The target is a DUF309 domain-containing protein: MPPEFWQGVEQFNTGQFYACHDTLEALWIEALEPEKTLYQGILQVAVALYHLGNSNLRGATILLGEGCNRLRRYPSVFAGIDIDEFLDQSIALLKVLQYSQPESIVNLKLGEDAAFPIPRIVLVD

The starting design is a 67-residue minibinder: HRASVERFRRYLEQGPGPDDRTMDAIATFFRLLLPDPDEADELSRELQAAVRAGDRAAQDRVLERAA

Predicted structure:
């Protein structure tokens, strides 16, 4: 994986979702498979979390669903990442967004409430 | 926005043209770029049509509206 990929992972895991988007988008546009769909999946989750932090529930829900669908294509471990764990966390959040009323999650603050934990990209030793 | 749009413009100029991968990349790009999914889908359809037609001027107009 290129150094910029690991920079994007670190940005994601420190809550810098817009920076993660900019870093991974540059990789994604020129990437080939099997890396391209991985970059896309992570990128879509990052932008979903960015939108959720800006109270854009509909945009967040769409992108989170698409991101999860991309990540499903990968084995449980890929590129030094625990894909299954990242995917499980992202699906858990997606279910919260799909089953909650929009008014009840407007102004949601990610990471400040245990009820809405932020997905993390989990590395494999 | 403008740097992302220029990067994607170059991708389209150097790409294979109106294949399925290019059409998917267009839809993905606008959904990542724009907060409103309805606007993203509208611009995606316009750019996809312009790419199918081989109409560079139309492609440039859609990309400029997104920037």
């Amino acid at each position: 994986m290129p150094p910029e990929f690991w920079q994007g992972v670190e940005q994601f895991n420190t809550g810098q979702f817009y920076a993660c988007h900019d870093t991974l988008e540059a990789l994604w546009i020129e990437a080939l498979e099997p890396e391209k769909t991985l970059y896309q999946g992570i990128l879509q989750v990052a932008v979903a979390l960015y939108h959720l932090g800006n109270s854009n529930l509909r945009g967040a829900t769409i992108l989170l669903g698409e991101g999860c669908n991309r990540l499903r294509r990968y084995p449980s471990v890929f590129a030094g990442i625990d894909i299954d764990e990242f995917l499980d966390q992202s699906i858990a959040l997606l279910k919260v967004l799909q089953y909650s009323q929009p008014e009840s999650i407007v102004n949601l603050k990610l990471g400040e409430d245990a009820a809405f934990p932020i997905p993390r990209i989990v590395l494999v030793d | 926005h403008r740097a992302s749009v220029e990067r994607f413009r170059r991708y389209l100029e150097q790409g294979p043209g109106p294949d399925d991968r290019t059409m998917d990349a267009i839809a993905t790009f606008f959904r990542l770029l724009l907060p409103d999914p309805d606007e993203a889908d509208e611009l995606s359809r316009e750019l996809q049509a312009a790419v199918r037609a081989g109409d560079r001027a139309a492609q440039d107009r859609v990309l400029e509206r997104a920037a």

The site is mostly helical. On the target, acidic D22, E25 and E30 lie around A26, W28 and I29, while L43, V47, I62 and L63 offer more hydrophobic surface. Charged R58 and E66 and the loop residue N56 supply further polar partners.

Every structure and every effect on binding described here is computed, not measured. Each trial mutates the incumbent, the best design so far, and is compared with it.

## Trial 1: P35A

Does P35A, in a binder loop, weaken the interaction?

Result: Yes, the predicted interaction is much weaker. The backbone of P35 hydrogen-bonds to target N56, but the alanine variant cannot be placed reliably. Alanine has the same backbone carbonyl, so the missing ingredient may be proline's rigidity.

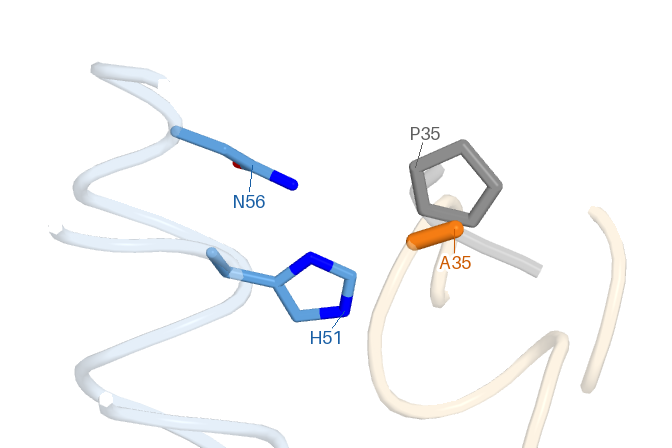
P35A is overlaid on the earlier pose near target H51 and N56, with the old side chain gray, the new one orange and target residues blue. Dashes in these pictures mark polar contacts in a single prediction; some don't hold up in repeat predictions, and the text doesn't count them.

## Trial 2: A3R

What would you expect from A3R in binder helix 1?

Result: Expect roughly unchanged binding. Neither alanine nor arginine makes a lasting contact with the target, and the mutation is not kept.

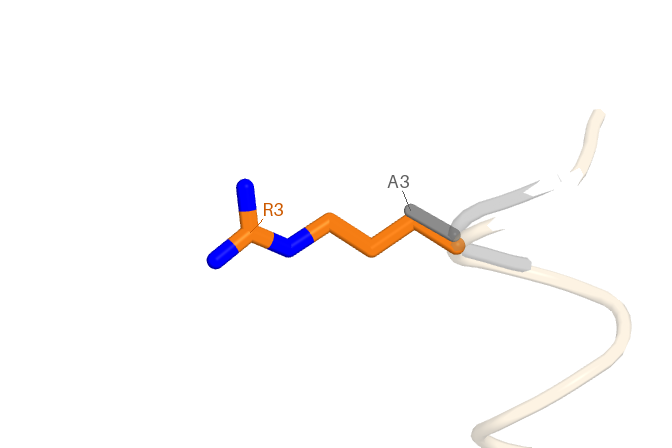
A3R is shown with no target residue close enough to draw.

## Trial 3: S4T, R31Y, L32M

How do S4T, R31Y and L32M affect binding strength?

Result: Predicted strength drops sharply. In the incumbent, S4 hydrogen-bonds to target E25. On helix 2, R31 rests against target I62 and pairs with E66, while L32 sits against target L43, Q44 and V47. The variant has no dependable placement, and no single mutation can be blamed.

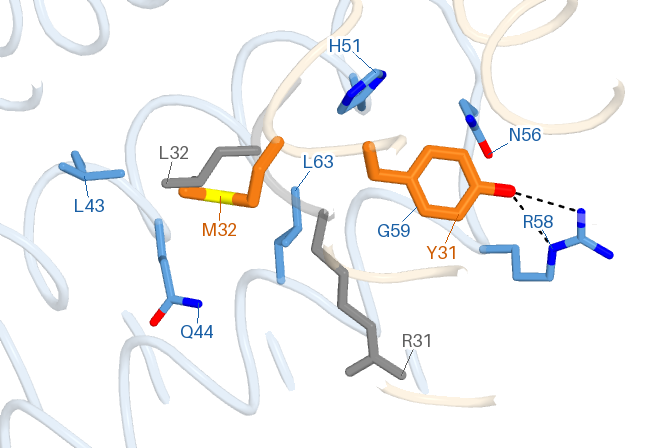
L32M and R31Y are shown with target residues including L43, Q44 and L63.

## Trial 4: R7M, Y11I, R31K

Do R7M, Y11I and R31K weaken the interaction?

Result: Yes, the modelled interaction weakens greatly, and the binder's position becomes uncertain. On helix 1, R7 forms salt bridges with target D22 and E25, and Y11 lies against target I29. Methionine cannot make salt bridges, which may contribute alongside the shorter side chains at binder positions 11 and 31.

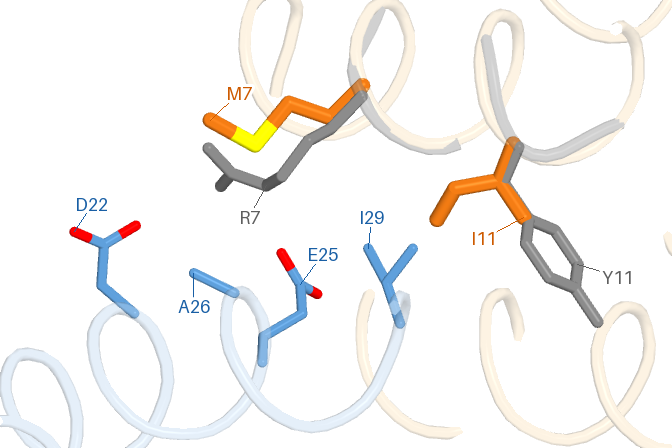
R7M and Y11I are overlaid on the earlier pose beside target D22, E25, A26 and I29.

## Trial 5: A25M

What would you expect from A25M in binder helix 2?

Result: Expect stronger binding, probably. Alanine only grazes target W28, whereas methionine lies against W28, I29 and K36. Binder L32 also gains contact with target W28. The longer, flexible side chain seems to fill space that alanine leaves empty. This variant becomes the incumbent.

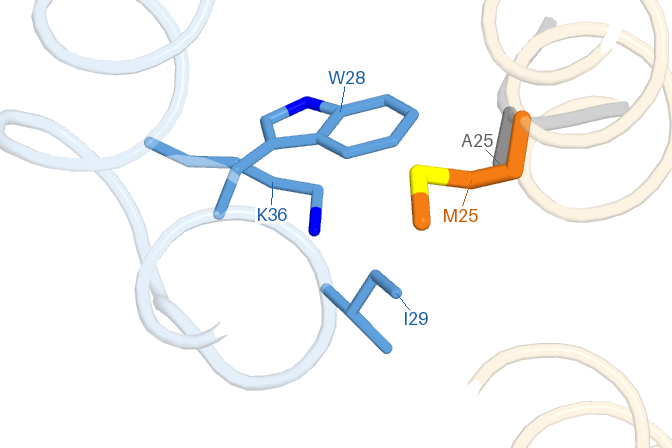
A25M is shown with target W28, I29 and K36.

## Trial 6: R31Y, L32M, A53N

What is the impact of R31Y, L32M and A53N on binding strength?

Result: Computed strength falls a long way. Binder position 31 trades its salt bridge with target E66 for packing against I62 and L63. Binder M32 keeps target W28, L43 and V47 but loses Q44, and position 53 in helix 3 stays out of contact. New contacts appear elsewhere, including binder H1 with target Y18, so the contacts do not readily explain so large a loss.

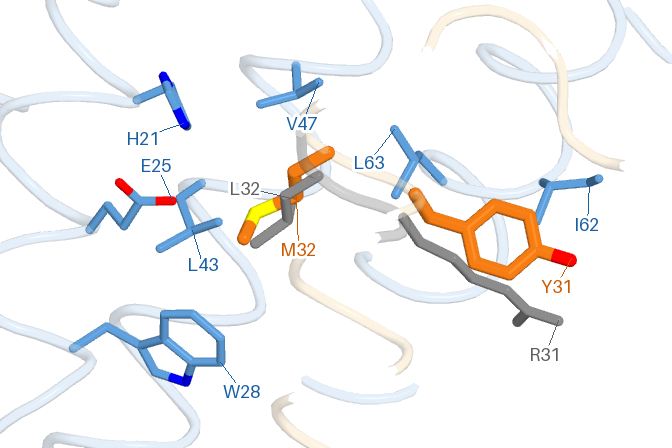
L32M and R31Y are shown with target residues including W28, L43, V47, I62 and L63.

## Trial 7: F8I, R31H, L32I

Do F8I, R31H and L32I weaken the interaction?

Result: Yes, it is predicted to weaken greatly. Binder position 8 skims target I29 either way. H31 loses the salt bridge to target E66 and only brushes H51, I62 and L63. I32 keeps target L43 and V47 but loses W28 and Q44. Leucine's shape may fit better here, though that change is not isolated.

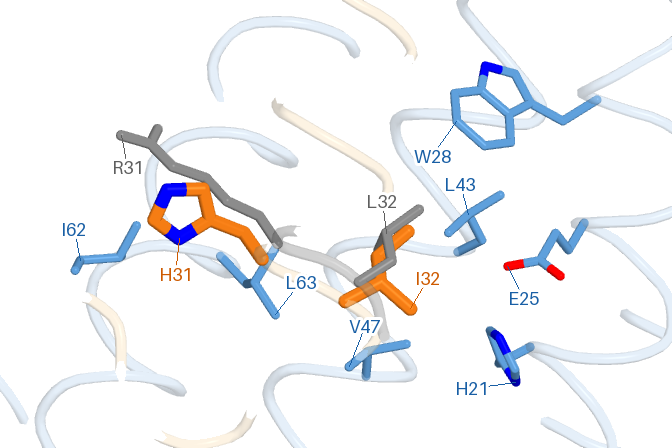
L32I and R31H are shown with target residues including W28, L43, V47, I62 and L63.

## Trial 8: R31M

What would you expect from R31M alone?

Result: Expect about the same binding. Methionine gives up the salt bridge with target E66 and settles against I62 and L63, so hydrophobic contact may compensate. Losing that bridge is therefore unlikely to explain the previous two results by itself. The incumbent keeps R31.

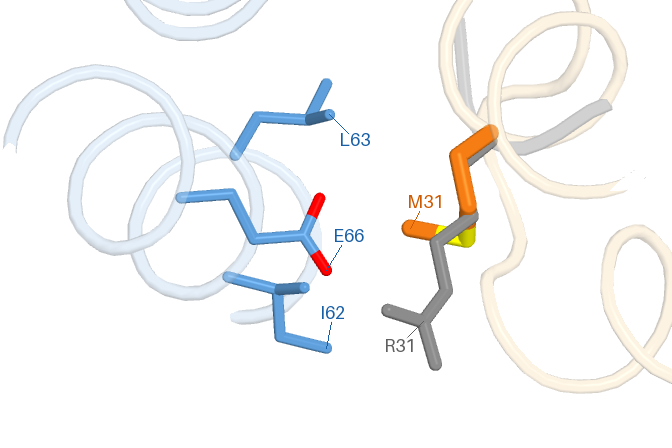
R31M is shown with target I62, L63 and E66.

## Trial 9: S4E, F29V, D38N

How do S4E, F29V and D38N affect binding strength?

Result: Predicted strength decreases steeply, with no reliable bound arrangement. S4E puts a negative charge where serine hydrogen-bonds to target E25. F29V shrinks a side chain that grazes target E25 and W28, and D38N removes the charge paired with target R58. Any of these could contribute.

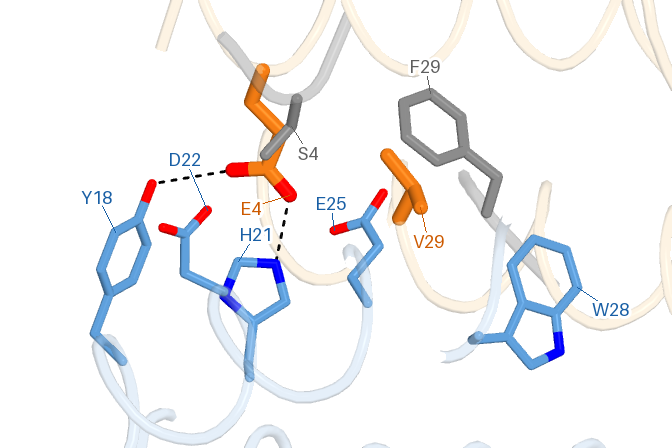
S4E and F29V are shown with target Y18, H21, D22, E25 and W28.

## Trial 10: F8I, Y11V, P37Q

Do F8I, Y11V and P37Q weaken the interaction?

Result: Yes, the computed interaction is far weaker. On helix 3, P37 nestles against target R58 and I62, while glutamine only skims that region. Binder V11 still reaches target I29, but positions 7, 8 and 25 lose it, and M25 also loses target K36. Packing appears to loosen in both regions.

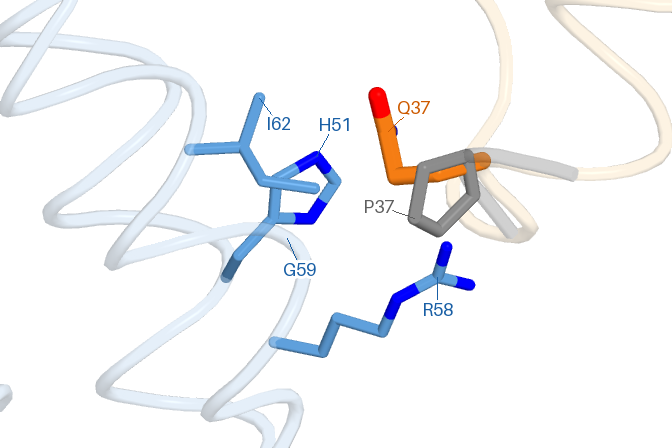
P37Q is shown with target H51, R58, G59 and I62.

## Trial 11: M25I, T28I, P35S

What would you expect from M25I, T28I and P35S?

Result: Expect much weaker binding, likely. The variant has no trustworthy placement. The mutations replace the methionine against target W28, I29 and K36, the threonine against target W28 and Q40, and the proline bonded to target N56. A looser loop is one possible cause.

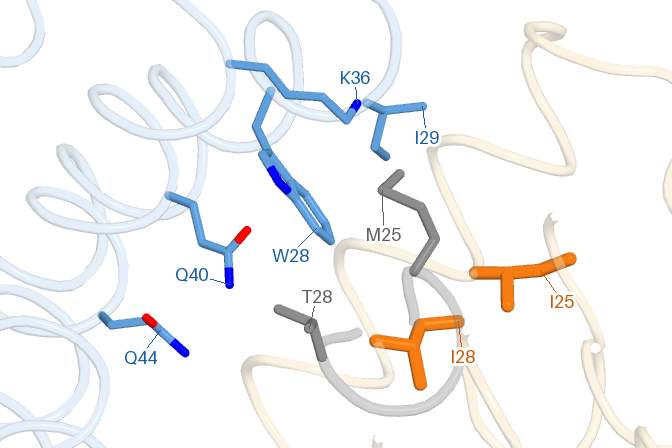
M25I and T28I are overlaid on the earlier pose near target W28, I29, K36, Q40 and Q44.

## Trial 12: P35A

What is the impact of P35A now that the binder carries M25?

Result: Modelled binding strength again falls sharply. The proline that bonds to target N56 is gone, and no clear bound position emerges. The extra packing from M25 apparently cannot make up for it.

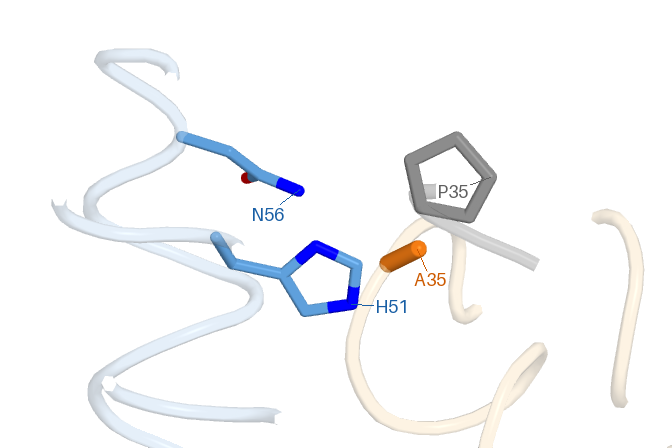
P35A is overlaid on the earlier pose beside target H51 and N56.

## Trial 13: R7M, Y11Q, L34G

Do R7M, Y11Q and L34G weaken the interaction?

Result: Yes, the predicted interaction is much weaker, and its geometry is uncertain. R7M removes the charge paired with target E25, and Y11Q replaces a ring lying on target I29 with a polar amide. L34 only brushes target H51, but glycine could make the binder loop more flexible. These effects cannot be separated.

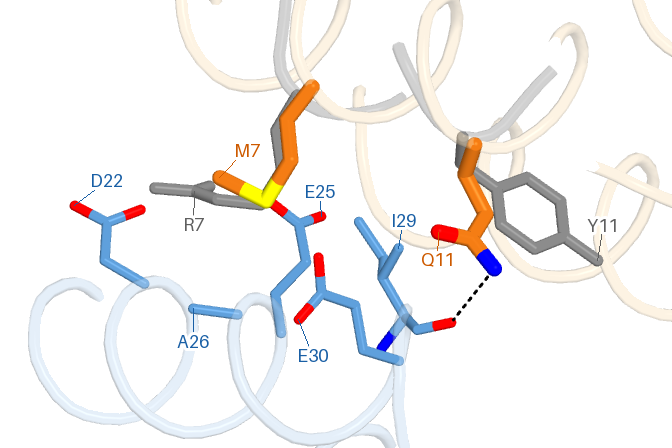
R7M and Y11Q are shown with target D22, E25, A26, I29 and E30.

## Trial 14: R7H, Q14R, T22V

What would you expect from R7H, Q14R and T22V?

Result: Expect much stronger binding, probably. H7 gives up the salt bridge to target E25, stays against A26 and I29, and hydrogen-bonds to E30. Further along helix 1, R14 forms a salt bridge with target E30, where glutamine has no lasting contact. Binder position 22 stays off the interface.

Elsewhere, binder T28 gains a hydrogen bond to target Q40 and F29 settles against target E25, while L32 loses target W28. Engaging target E30 from two positions plausibly helps, but no mutation can take sole credit. All three pass into the new incumbent.

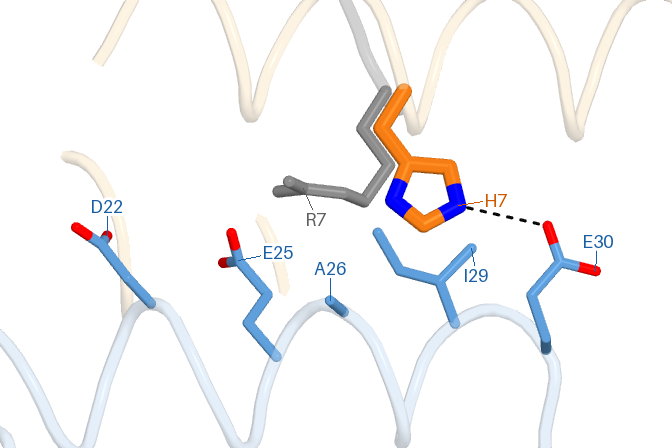
R7H is shown with target D22, E25, A26, I29 and E30.

## Trial 15: H1V, R14K, M25Y

How do H1V, R14K and M25Y affect binding strength?

Result: Computed strength decreases greatly, and the binder cannot be placed with confidence. H1 only grazes target Y18, and lysine keeps the charge that R14 offers target E30, though with less reach. A rigid tyrosine may fit poorly among target W28, I29 and K36, but its effect is not isolated.

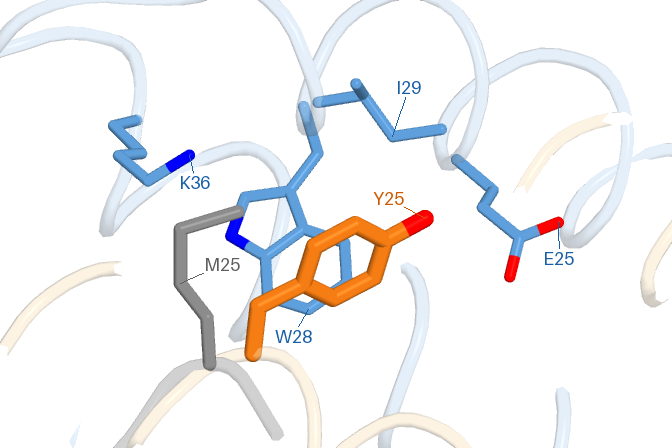
M25Y is shown with target E25, W28, I29 and K36.

## Trial 16: H7G, M25W, P35L

Do H7G, M25W and P35L weaken the interaction?

Result: Yes, the modelled interaction is far weaker, with no settled placement. Glycine removes the side chain that meets target A26, I29 and E30, and tryptophan may crowd target W28. The loop also loses its proline, which might be enough by itself.

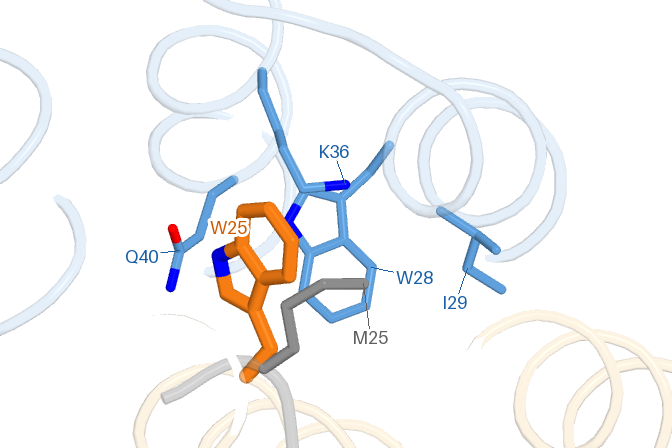
M25W is shown with target W28, I29, K36 and Q40.

## Trial 17: H7R, M23D, M25A

What would you expect from H7R, M23D and M25A?

Result: Expect much weaker binding, likely. R7 forms salt bridges with target D22 and E25 but lacks histidine's bond to E30. A25 merely brushes target W28, and binder F29 loses its packing against target E25 and W28. Binder position 23 has no lasting contact either way. The restored salt bridges seem unable to offset the other changes.

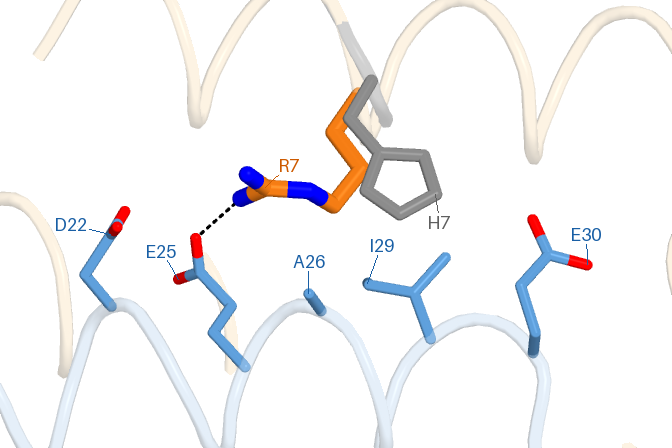
H7R is shown with target D22, E25, A26, I29 and E30.

## Trial 18: P35A

What is the impact of P35A on a binder carrying H7, R14, V22 and M25?

Result: Predicted binding strength drops steeply once more. Without the proline at target N56, the binder again has no reliable placement, which suggests that the contacts with target E30 cannot substitute for a well-shaped loop.

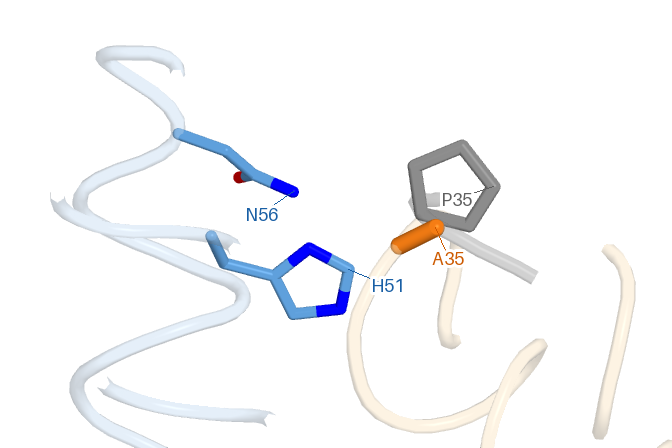
P35A is overlaid on the earlier pose near target H51 and N56.

## What the predictions favor

The best design carries A25M from trial 5 and R7H, Q14R and T22V from trial 14. Its interface is confidently modelled, and it is predicted to bind far better than the starting design.

Its sequence is: HRASVEHFRRYLERGPGPDDRVMDMIATFFRLLLPDPDEADELSRELQAAVRAGDRAAQDRVLERAA

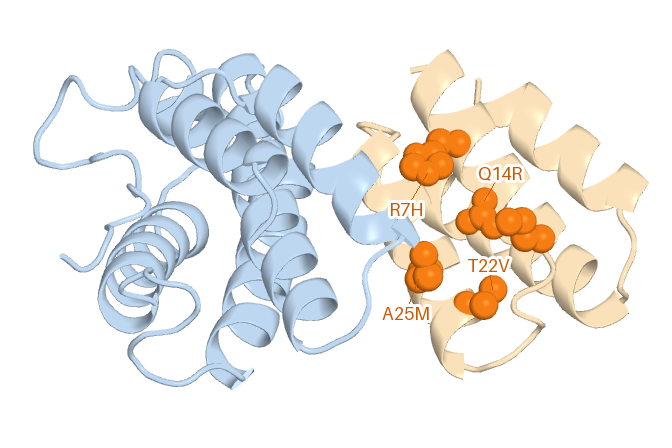
The final complex shows the target in pale blue and the binder in pale orange, with side chains that differ from the start as orange spheres.

The clearest predicted preferences are for proline at binder position 35, beside target N56, and for methionine over alanine at position 25, against target W28, I29 and K36. Branched and aromatic replacements at 25 appear only in much poorer designs, always alongside other mutations.

On helix 1, the predictions favor a combination in which H7 and R14 engage target E30, small polar S4 bonds to target E25, and aromatic F8 and Y11 cover target I29. On helix 2, the favored design keeps T28 at target Q40, F29 against target E25 and W28, and L32 against target L43, Q44 and V47. Position 31 accepts either arginine for a salt bridge or methionine for hydrophobic packing. On helix 3, P37 and acidic D38 meet target R58.

Above all, the predictions argue against replacing binder P35. With less certainty, since these changes come in groups, they also disfavor shrinking M25, reshaping L32, stripping the aromatic rings from helix 1, or placing an acid beside target E25.